User: How can a binder cover exposed aromatic rings while also satisfying the charged side chains around them? That is the problem at this site on a bacterial SPOR domain-containing protein.

The target is: MMNAKQDYFSNYPHEVRSGTERSPVSYVLRSGYYAVHGLDTERNIESASAVAVFEEGIAIHSGTPPTARNTASEEVFSPVYSLRSGDSFMVPTGLVFVRFAEGVPAESHQDAIEQAGYKINEIPPYAPHAAWVYAQSGEIADALSQLSKLEAIPDVENVEPQMLMQRSHR

The starting minibinder, 80 residues long, is: MTEEEAIEELYKLAESLKDEEARKILLKAVNDVEQIYHPSQKNRIYFFLRDAYKALKDYMNEEQRKKFLEYKKILVKNFQ

Folding the sequences together gives this model.
């Protein structure tokens, strides 16, 4: 049976659906790749074997994450996604964007956000009705798997995970 | 005009605002749009730019408002 590689990221959703009713977006997990987060690009020994490197300190590798070496480092591993209709690497950061109805301060729903298992990271100064949030656990997997809890909050109009795409690749 | 050129022009427009606080806020918004870089994510880009415009249009003169809306249209390409 040739299903072994999915086990490393079994706590991640295979498909992440987001966007709005008019503009839905689906991200699908790409087997055979993983992303390393938190790299210091000046000291990038691990990025030397990467298939793609992002300016945000993220490197994508083929295969499976290392299991037995110095895993107590500050590096975090995640799967790689792509759009259902494309092949571009999409890397989740663990941040999620929540937009409430116009005129509804995101701060007024802070308790609901926390009850959903998230915490406000930032409220954009140009958009007091929106917030970047992250999972209270700090885990990217939890941020992606609990989106429906954010969507259930009153006045929420949109919930979208942050997915980074390589901008310099053609 | 390409999307990359429209983003560059939005940075220039932001730097041209006289009010220091408005300038900082618009620069933040343009940076947020640039960081959310998905060809299929026009809806998200639309709302960021819409909200930024509503917050900051009173700090723009008529030429700056027209340019902002032009660059927004290029970035979101005919949202219906």
């Amino acid at each position: 049976m040739m299903n072994a590689k999915q086990d490393y990221f079994s706590n991640y959703p295979h498909e992440v659906r987001s966007g709005t009713e008019r503009s839905p977006v689906s991200y699908v997990l790409r087997s055979g790749y993983y992303a390393v987060h938190g790299l210091d690009t000046e000291r990038n020994i691990e990025s030397a074997s990467a298939v793609a490197v992002f300016e945000e300190g993220i490197a994508i590798h083929s295969g499976t994450p290392p299991t037995a070496r110095n895993t107590a480092s500050e590096e975090v591993f995640s799967p790689v996604y792509s759009l259902r209709s494309g092949d571009s690497f999409m890397v989740p950061t663990g941040l999620v964007f929540v937009r409430f109805a116009e005129g509804v301060p995101a701060e007024s729903h802070q308790d609901a956000i926390e009850q959903a298992g998230y915490k406000i990271n930032e409220i954009p100064p140009y958009a007091p009705h929106a917030a970047w949030v992250y999972a209270q656990s700090g885990e990217i997997a939890d941020a992606l798997s609990q989106l429906s809890k954010l969507e259930a909050i009153p006045d929420v109009e949109n919930v979208e995970p942050q997915m980074l795409m390589q901008r310099s690749h053609r | 005009m390409t999307e990359e050129e429209a983003i560059e022009e939005l940075y220039k427009l932001a730097e041209s605002l006289k009010d220091e606080e408005a300038r900082k806020i618009l620069l933040k918004a343009v940076n947020d749009v640039e960081q959310i870089y998905h060809p299929s994510q026009k809806n998200r880009i639309y709302f960021f730019l819409r909200d930024a415009y509503k917050a900051l249009k009173d700090y723009m003169n008529e030429e700056q408002r027209k340019k902002f809306l032009e660059y927004k249209k290029i970035l979101v390409k005919n949202f219906q």

Reply: Each variant is compared with the working design, the best one so far. All structures, and every verdict that binding rises, falls or holds, come from computation rather than measurement.

User: Binder Ile36 rests on target Trp132, Pro39 grazes target Met165, and Lys72 makes no steady contact. What does I36L+P39Q+K72F do to affinity?

Reply: It lowers predicted affinity sharply. No reliable bound arrangement emerges, and the three replacements cannot be judged separately here.

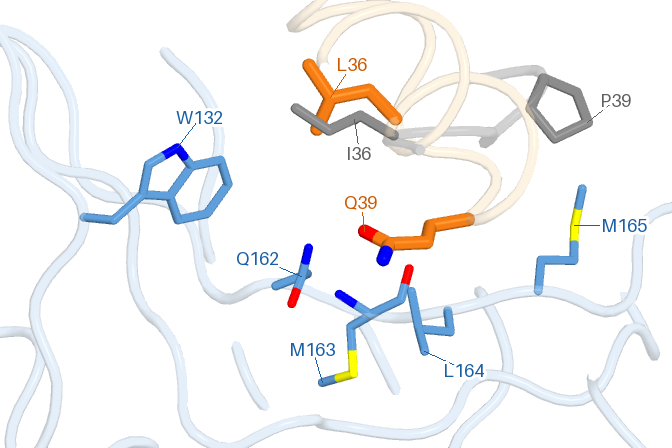
P39Q and I36L are laid onto the earlier pose near target Trp132 and Met165, with old side chains gray, new ones orange and target residues blue. Throughout, dashed lines are the polar contacts of just the one model drawn; the discussion ignores those that don't recur across predictions.

User: Does I36F, replacing that same isoleucine on target Trp132, bind less or more avidly than the working design?

Reply: More avidly, by prediction. Phe36 keeps target Trp132 and also reaches target Phe97 and Glu160, so a broad ring probably covers this aromatic patch better. I36F is carried forward.

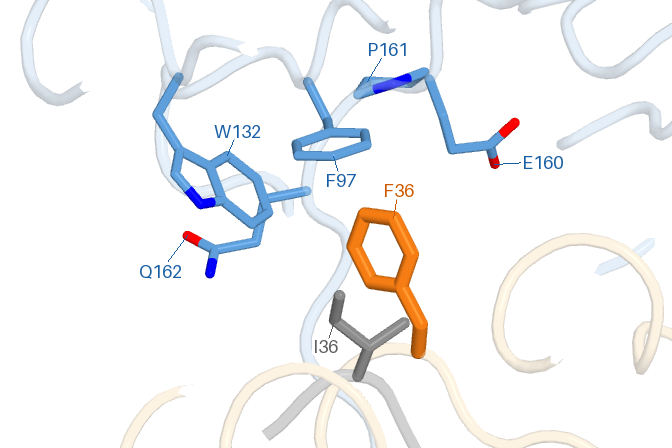
I36F is shown with target Phe97, Trp132 and Glu160.

User: Binder Gln41 lies against target Val25 and Leu83, Ala55 meets target Tyr126, and Gln80 brushes target Arg22. I only have budget for variants that improve binding. Does Q41L+A55F+Q80N qualify?

Reply: It qualifies; predicted binding goes up. Leu41 keeps the same nonpolar partners, Phe55 spans target Pro125 and Tyr126, and Asn80 has no steady partner. Better hydrophobic matching is plausible, though no replacement is isolated. All three join the working design.

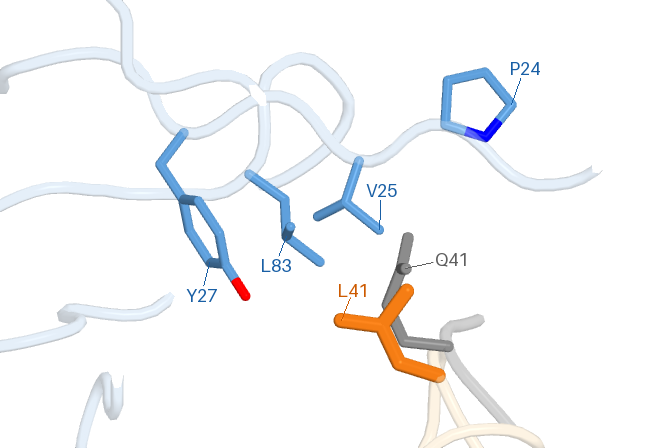
Q41L is shown with target Val25, Tyr27 and Leu83.

User: Binder Ala52 only skims target Tyr126. What does A52M do to affinity?

Reply: It lowers computed affinity greatly. Met52 still only skims the ring, so the contacts don't explain the loss. There may be too little room for a long side chain.

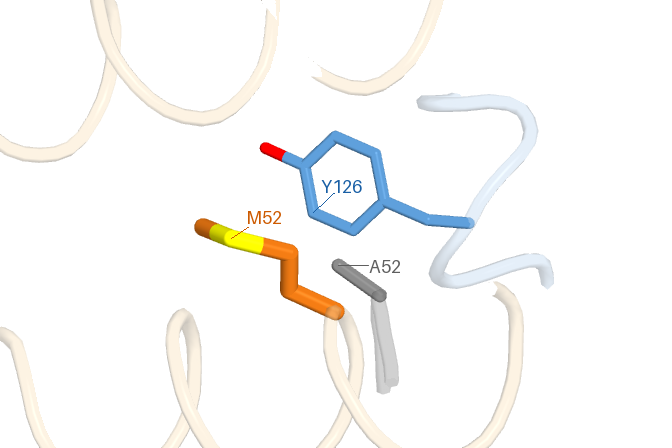
A52M is shown beside target Tyr126.

User: Binder Pro39 and Asn43 lightly touch target Met165 and Ser23, respectively, while Phe47 leans on target Arg99. Does P39Q+N43R+F47Y bind less or more avidly?

Reply: Far less avidly, the prediction says. With no dependable placement on the target, there are no new contacts to interpret.

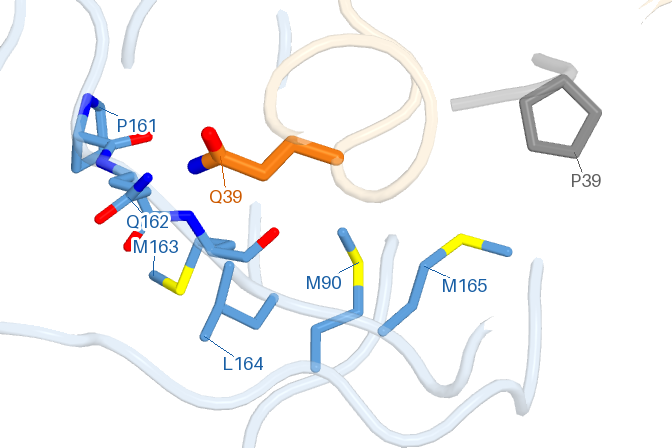
P39Q is laid onto the earlier pose near target Met90 and Met165.

User: Take N43R alone, at the asparagine grazing target Ser23. Does it qualify for my budget?

Reply: It doesn't; predicted binding is about flat. Arg43 sits near the like charge of target Arg22. Binder Arg44 loses its hydrogen bond to target Tyr27, while binder Glu8 gains a salt bridge to target Arg170. These effects may cancel, and Asn43 stays.

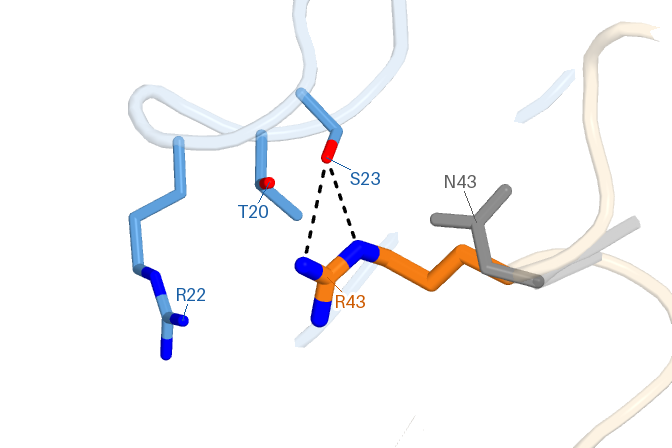
N43R is shown with target Arg22 and Ser23.

User: Binder His38 contacts target Leu83 and Met165, and Ser40 brushes that leucine. What does H38K+S40G do to affinity?

Reply: It lowers expected affinity. Lys38 meets target Tyr27, Met90 and Met165 and hydrogen-bonds to the target's Met163 backbone, while Gly40 has no steady partner. Burying a charge or loosening the loop might outweigh the new contacts.

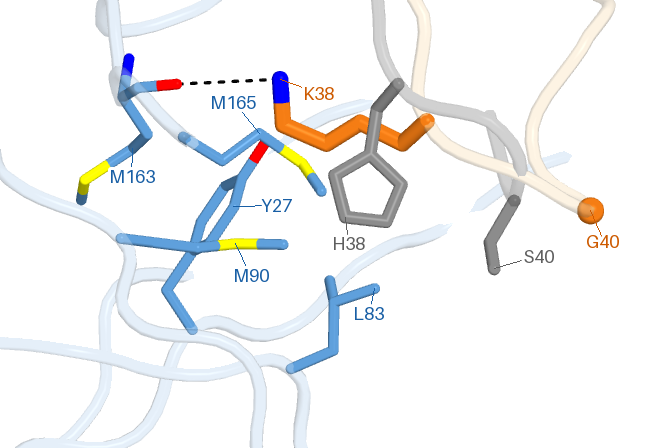
H38K and S40G are shown with target Tyr27, Leu83, Met90, Met163 and Met165.

User: Does P39Q+N43R, changing the residues that graze target Met165 and Ser23, bind less or more avidly?

Reply: Far less avidly in the prediction, with no trustworthy pose. Since N43R alone is about neutral, suspicion falls on P39Q. Proline's rigidity may hold the binder's loop in shape.

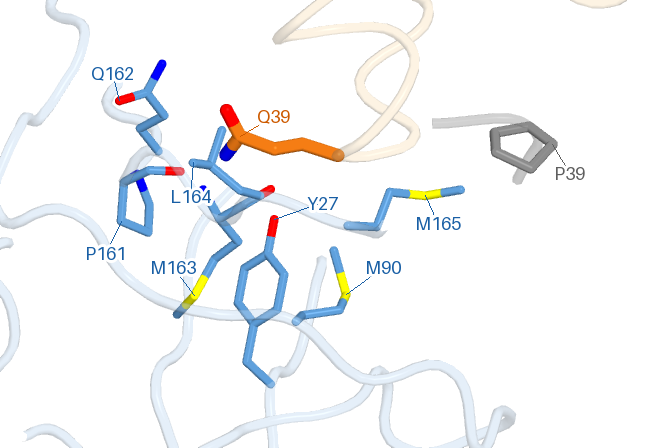
P39Q is laid onto the earlier pose near target Tyr27, Met90 and Met165.

User: Binder Arg44 hydrogen-bonds to target Tyr27, Phe47 meets target Arg99, and Phe48 meets target Phe97. Does R44I+F47Y+F48A earn a place in the budget?

Reply: It doesn't; modelled binding drops steeply, and the binder shifts. Ile44 lies on target Phe97 and Glu160, Tyr47 keeps target Arg99, and Ala48 merely brushes target Tyr126. Losing both a polar anchor and a ring may unseat this helix.

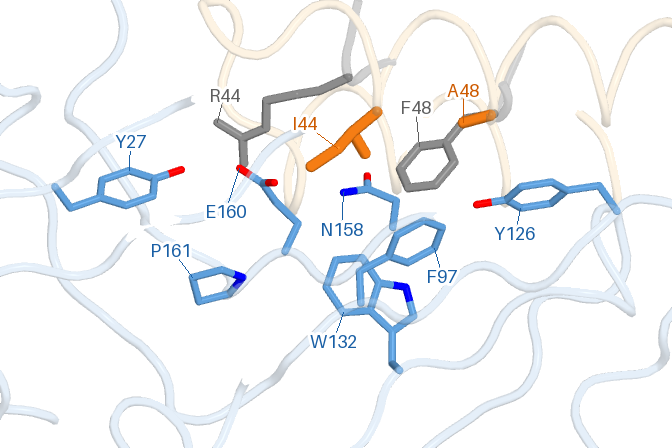
R44I and F48A are shown with target Tyr27, Phe97, Tyr126 and Glu160.

User: Binder Arg50 hardly reaches target Glu102 and His129. What does R44I+R50D, which also replaces the arginine bonded to target Tyr27, do to affinity?

Reply: It lowers predicted affinity sharply, again with a shifted pose. Ile44 contacts target Phe97, Trp132 and Glu160, Asp50 has no steady partner, and binder Phe36 loses target Phe97. Making this helix more negative near target glutamates may be costly.

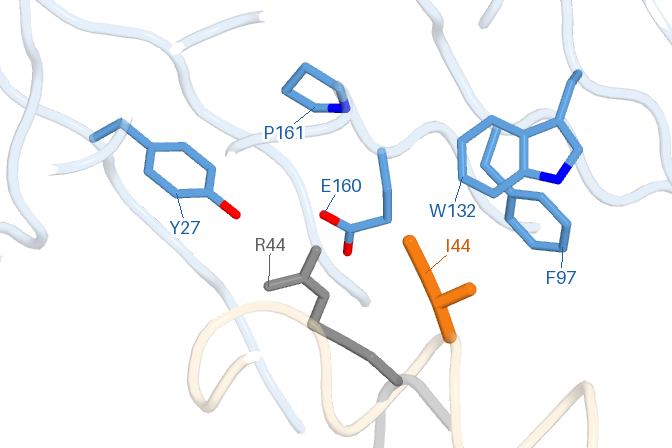
R44I is shown with target Tyr27, Phe97, Trp132 and Glu160.

User: Binder Glu8 grazes target His169 and Arg170, and Gln35 skims target Glu56, Gln162, Leu164 and Arg167. Does E8D+Q35M bind less or more avidly?

Reply: More avidly, as computed. Asp8 forms a salt bridge with target Arg167 and a hydrogen bond with target His169, while Met35 settles against target Glu56 and Leu164. Binder Glu4 also engages target Arg167 and the Ser168 backbone. Charge pairing and nonpolar packing may both contribute, and both replacements are carried forward.

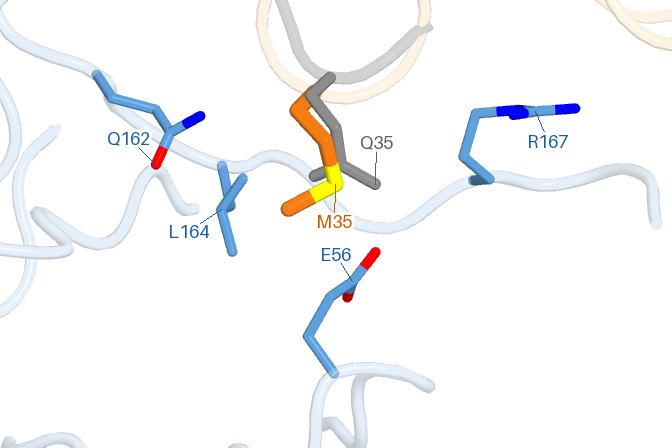
Q35M is shown with target Glu56, Leu164 and Arg167.

User: Binder Phe36 now touches target Phe97, Trp132, Glu160 and Gln162, and Phe47 rests on target Arg99. Does F36A+F47L qualify as an improvement?

Reply: It doesn't; predicted binding goes down. Leu47 keeps target Arg99, but Ala36 makes no steady contact. Uncovering the aromatic patch is a likely cost, though F47L may share the blame.

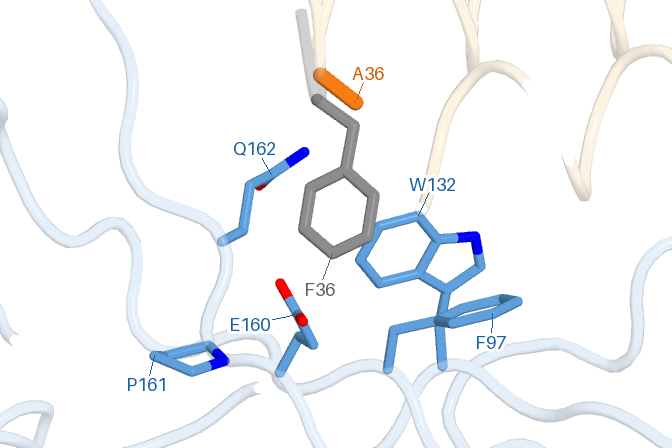
F36A is shown with target Phe97, Trp132, Glu160 and Gln162.

User: Binder Glu34 forms salt bridges with target Arg167 and Arg170, and Ala52 now sits against target Tyr126. What does E34P+A52G do to affinity?

Reply: It lowers modelled affinity greatly, leaving no credible pose. The acid is gone, and both proline and glycine tend to destabilize helices, so the fold itself may suffer.

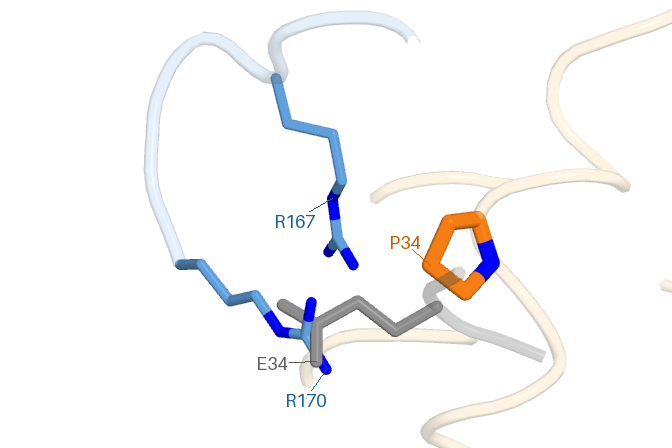
E34P is shown with target Arg167 and Arg170.

User: Binder Met35 lies on target Glu56 and Leu164, and Phe48 on target Phe97 and Trp132. Does M35K+F48A bind less or more avidly?

Reply: Far less avidly, by prediction. Lys35 finds no steady partner despite the nearby glutamate, and Ala48 just grazes target Tyr126. Lost nonpolar packing at either position could be responsible.

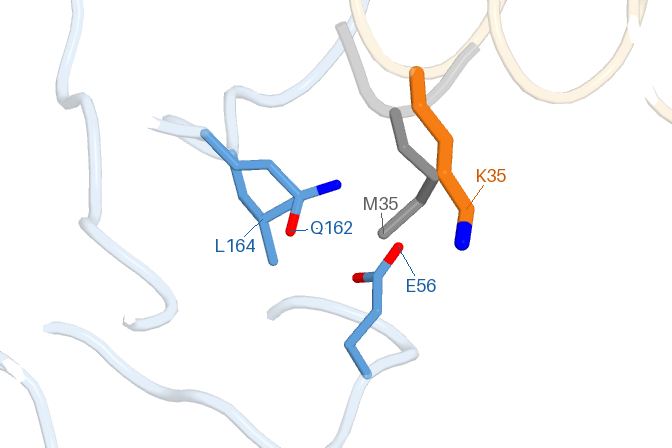
M35K is shown with target Glu56 and Leu164.

User: Binder Leu41 sits against target Val25 and Leu83. Does L41Q, restoring the original residue, qualify for the budget?

Reply: It doesn't; computed binding falls steeply. Gln41 keeps only target Val25, and binder Glu4 and Asp8 lose their salt bridges to target Arg167. This single replacement suggests that the nonpolar patch prefers leucine, which may also help seat the rest of the binder.

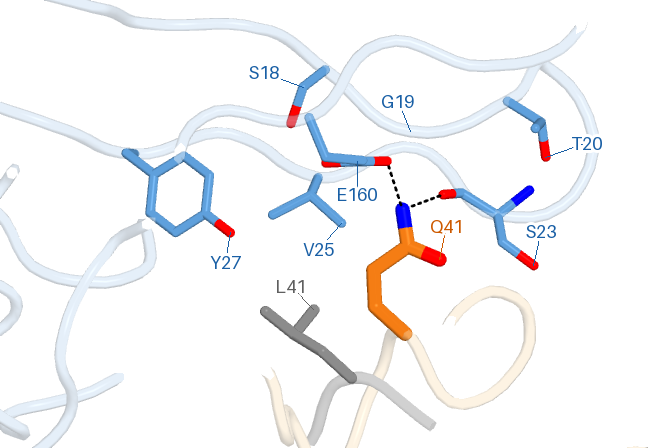
L41Q is shown with target Ser23, Val25 and Tyr27.

User: Binder Tyr11 has no steady contact, Phe36 covers the patch around target Phe97 and Trp132, and Phe55 meets target Tyr126. What does Y11E+F36G+F55Y do to affinity?

Reply: It lowers expected affinity sharply. Glu11 remains unpartnered, Tyr55 keeps target Tyr126, and Gly36 only brushes target Met163 and Leu164. Losing the ring probably matters, though the binder's helices may also weaken.

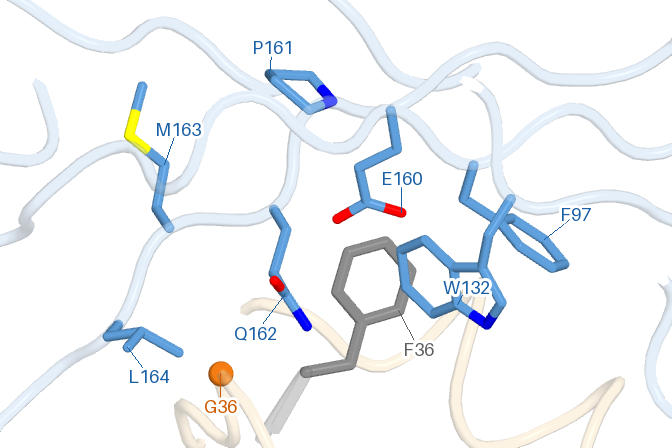
F36G is shown with target Phe97, Trp132, Met163 and Leu164.

User: Binder Ile25 touches target Pro125 and Tyr126, Glu34 pairs with target Arg167 and Arg170, and Phe47 meets target Arg99. Does I25L+E34T+F47Y bind less or more avidly?

Reply: Far less avidly, as modelled. Leu25 retains only target Pro125, Thr34 has no steady partner, and Tyr47 stays on target Arg99. Lost salt bridges and thinner packing are both plausible causes.

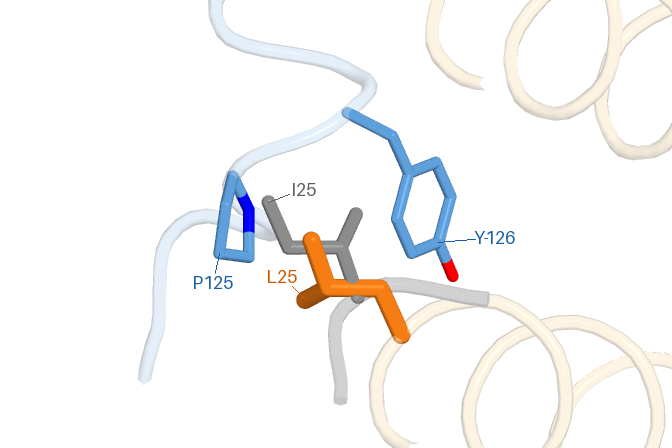
I25L is shown with target Pro125 and Tyr126.

User: Binder Phe47 and Ala52 rest on target Arg99 and Tyr126, respectively. Is F47H+A52G worth the budget?

Reply: It isn't; predicted binding drops greatly. His47 stays against target Arg99 and adds a hydrogen bond, but Gly52 scarcely reaches target Tyr126. A smaller, more polar ring or a more flexible helix may outweigh that bond.

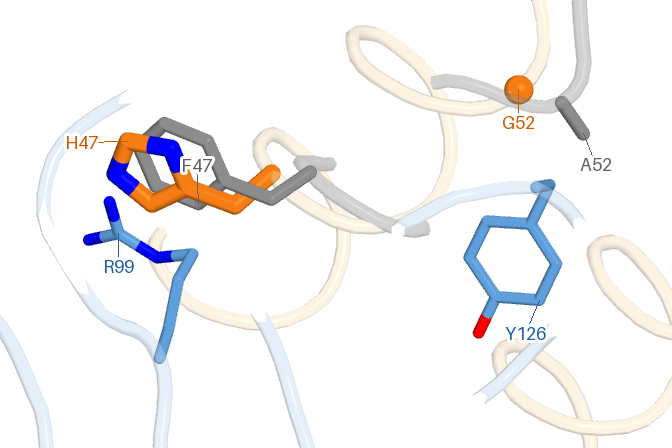
F47H and A52G are shown with target Arg99 and Tyr126.

User: Which design comes out best overall?

Reply: The one carrying E8D+Q35M+I36F+Q41L+A55F+Q80N. It is predicted to bind far better than the start, with a confidently modelled interface.

Its sequence is: MTEEEAIDELYKLAESLKDEEARKILLKAVNDVEMFYHPSLKNRIYFFLRDAYKFLKDYMNEEQRKKFLEYKKILVKNFN

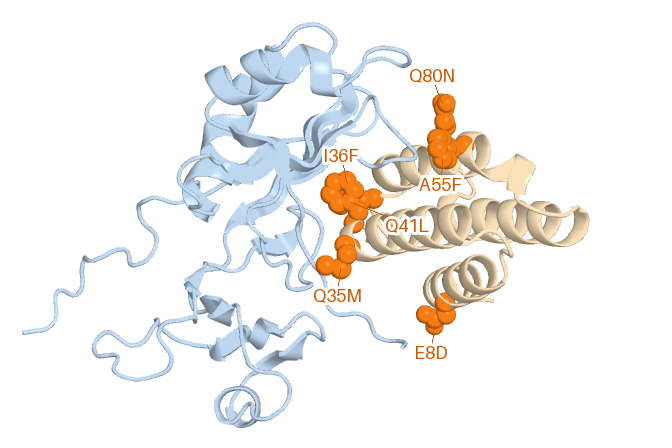
The whole final complex shows the target in pale blue and the binder in pale orange, with side chains that differ from the start as orange spheres.

User: What does this target want from a binder?

Reply: The predictions favor an aromatic ring at binder position 36, over target Phe97 and Trp132, and leucine at 41, against target Val25 and Leu83. They also favor alanine over bulky methionine at 52, beside target Tyr126. Single replacements support each of these.

Combined replacements suggest, less directly, keeping binder Phe48 on the aromatic patch, Phe47 on target Arg99, Met35 on target Leu164, and Ile25 and Phe55 around target Tyr126. Around that nonpolar core, the favored binder has acids at 4, 8 and 34 facing the target's basic end around Arg167, Arg44 reaching target Tyr27 and Glu160, and a rigid Pro39 in its loop.

The predictions argue against shrinking the central rings, making position 41 polar, or putting glycine or proline into the interface helices.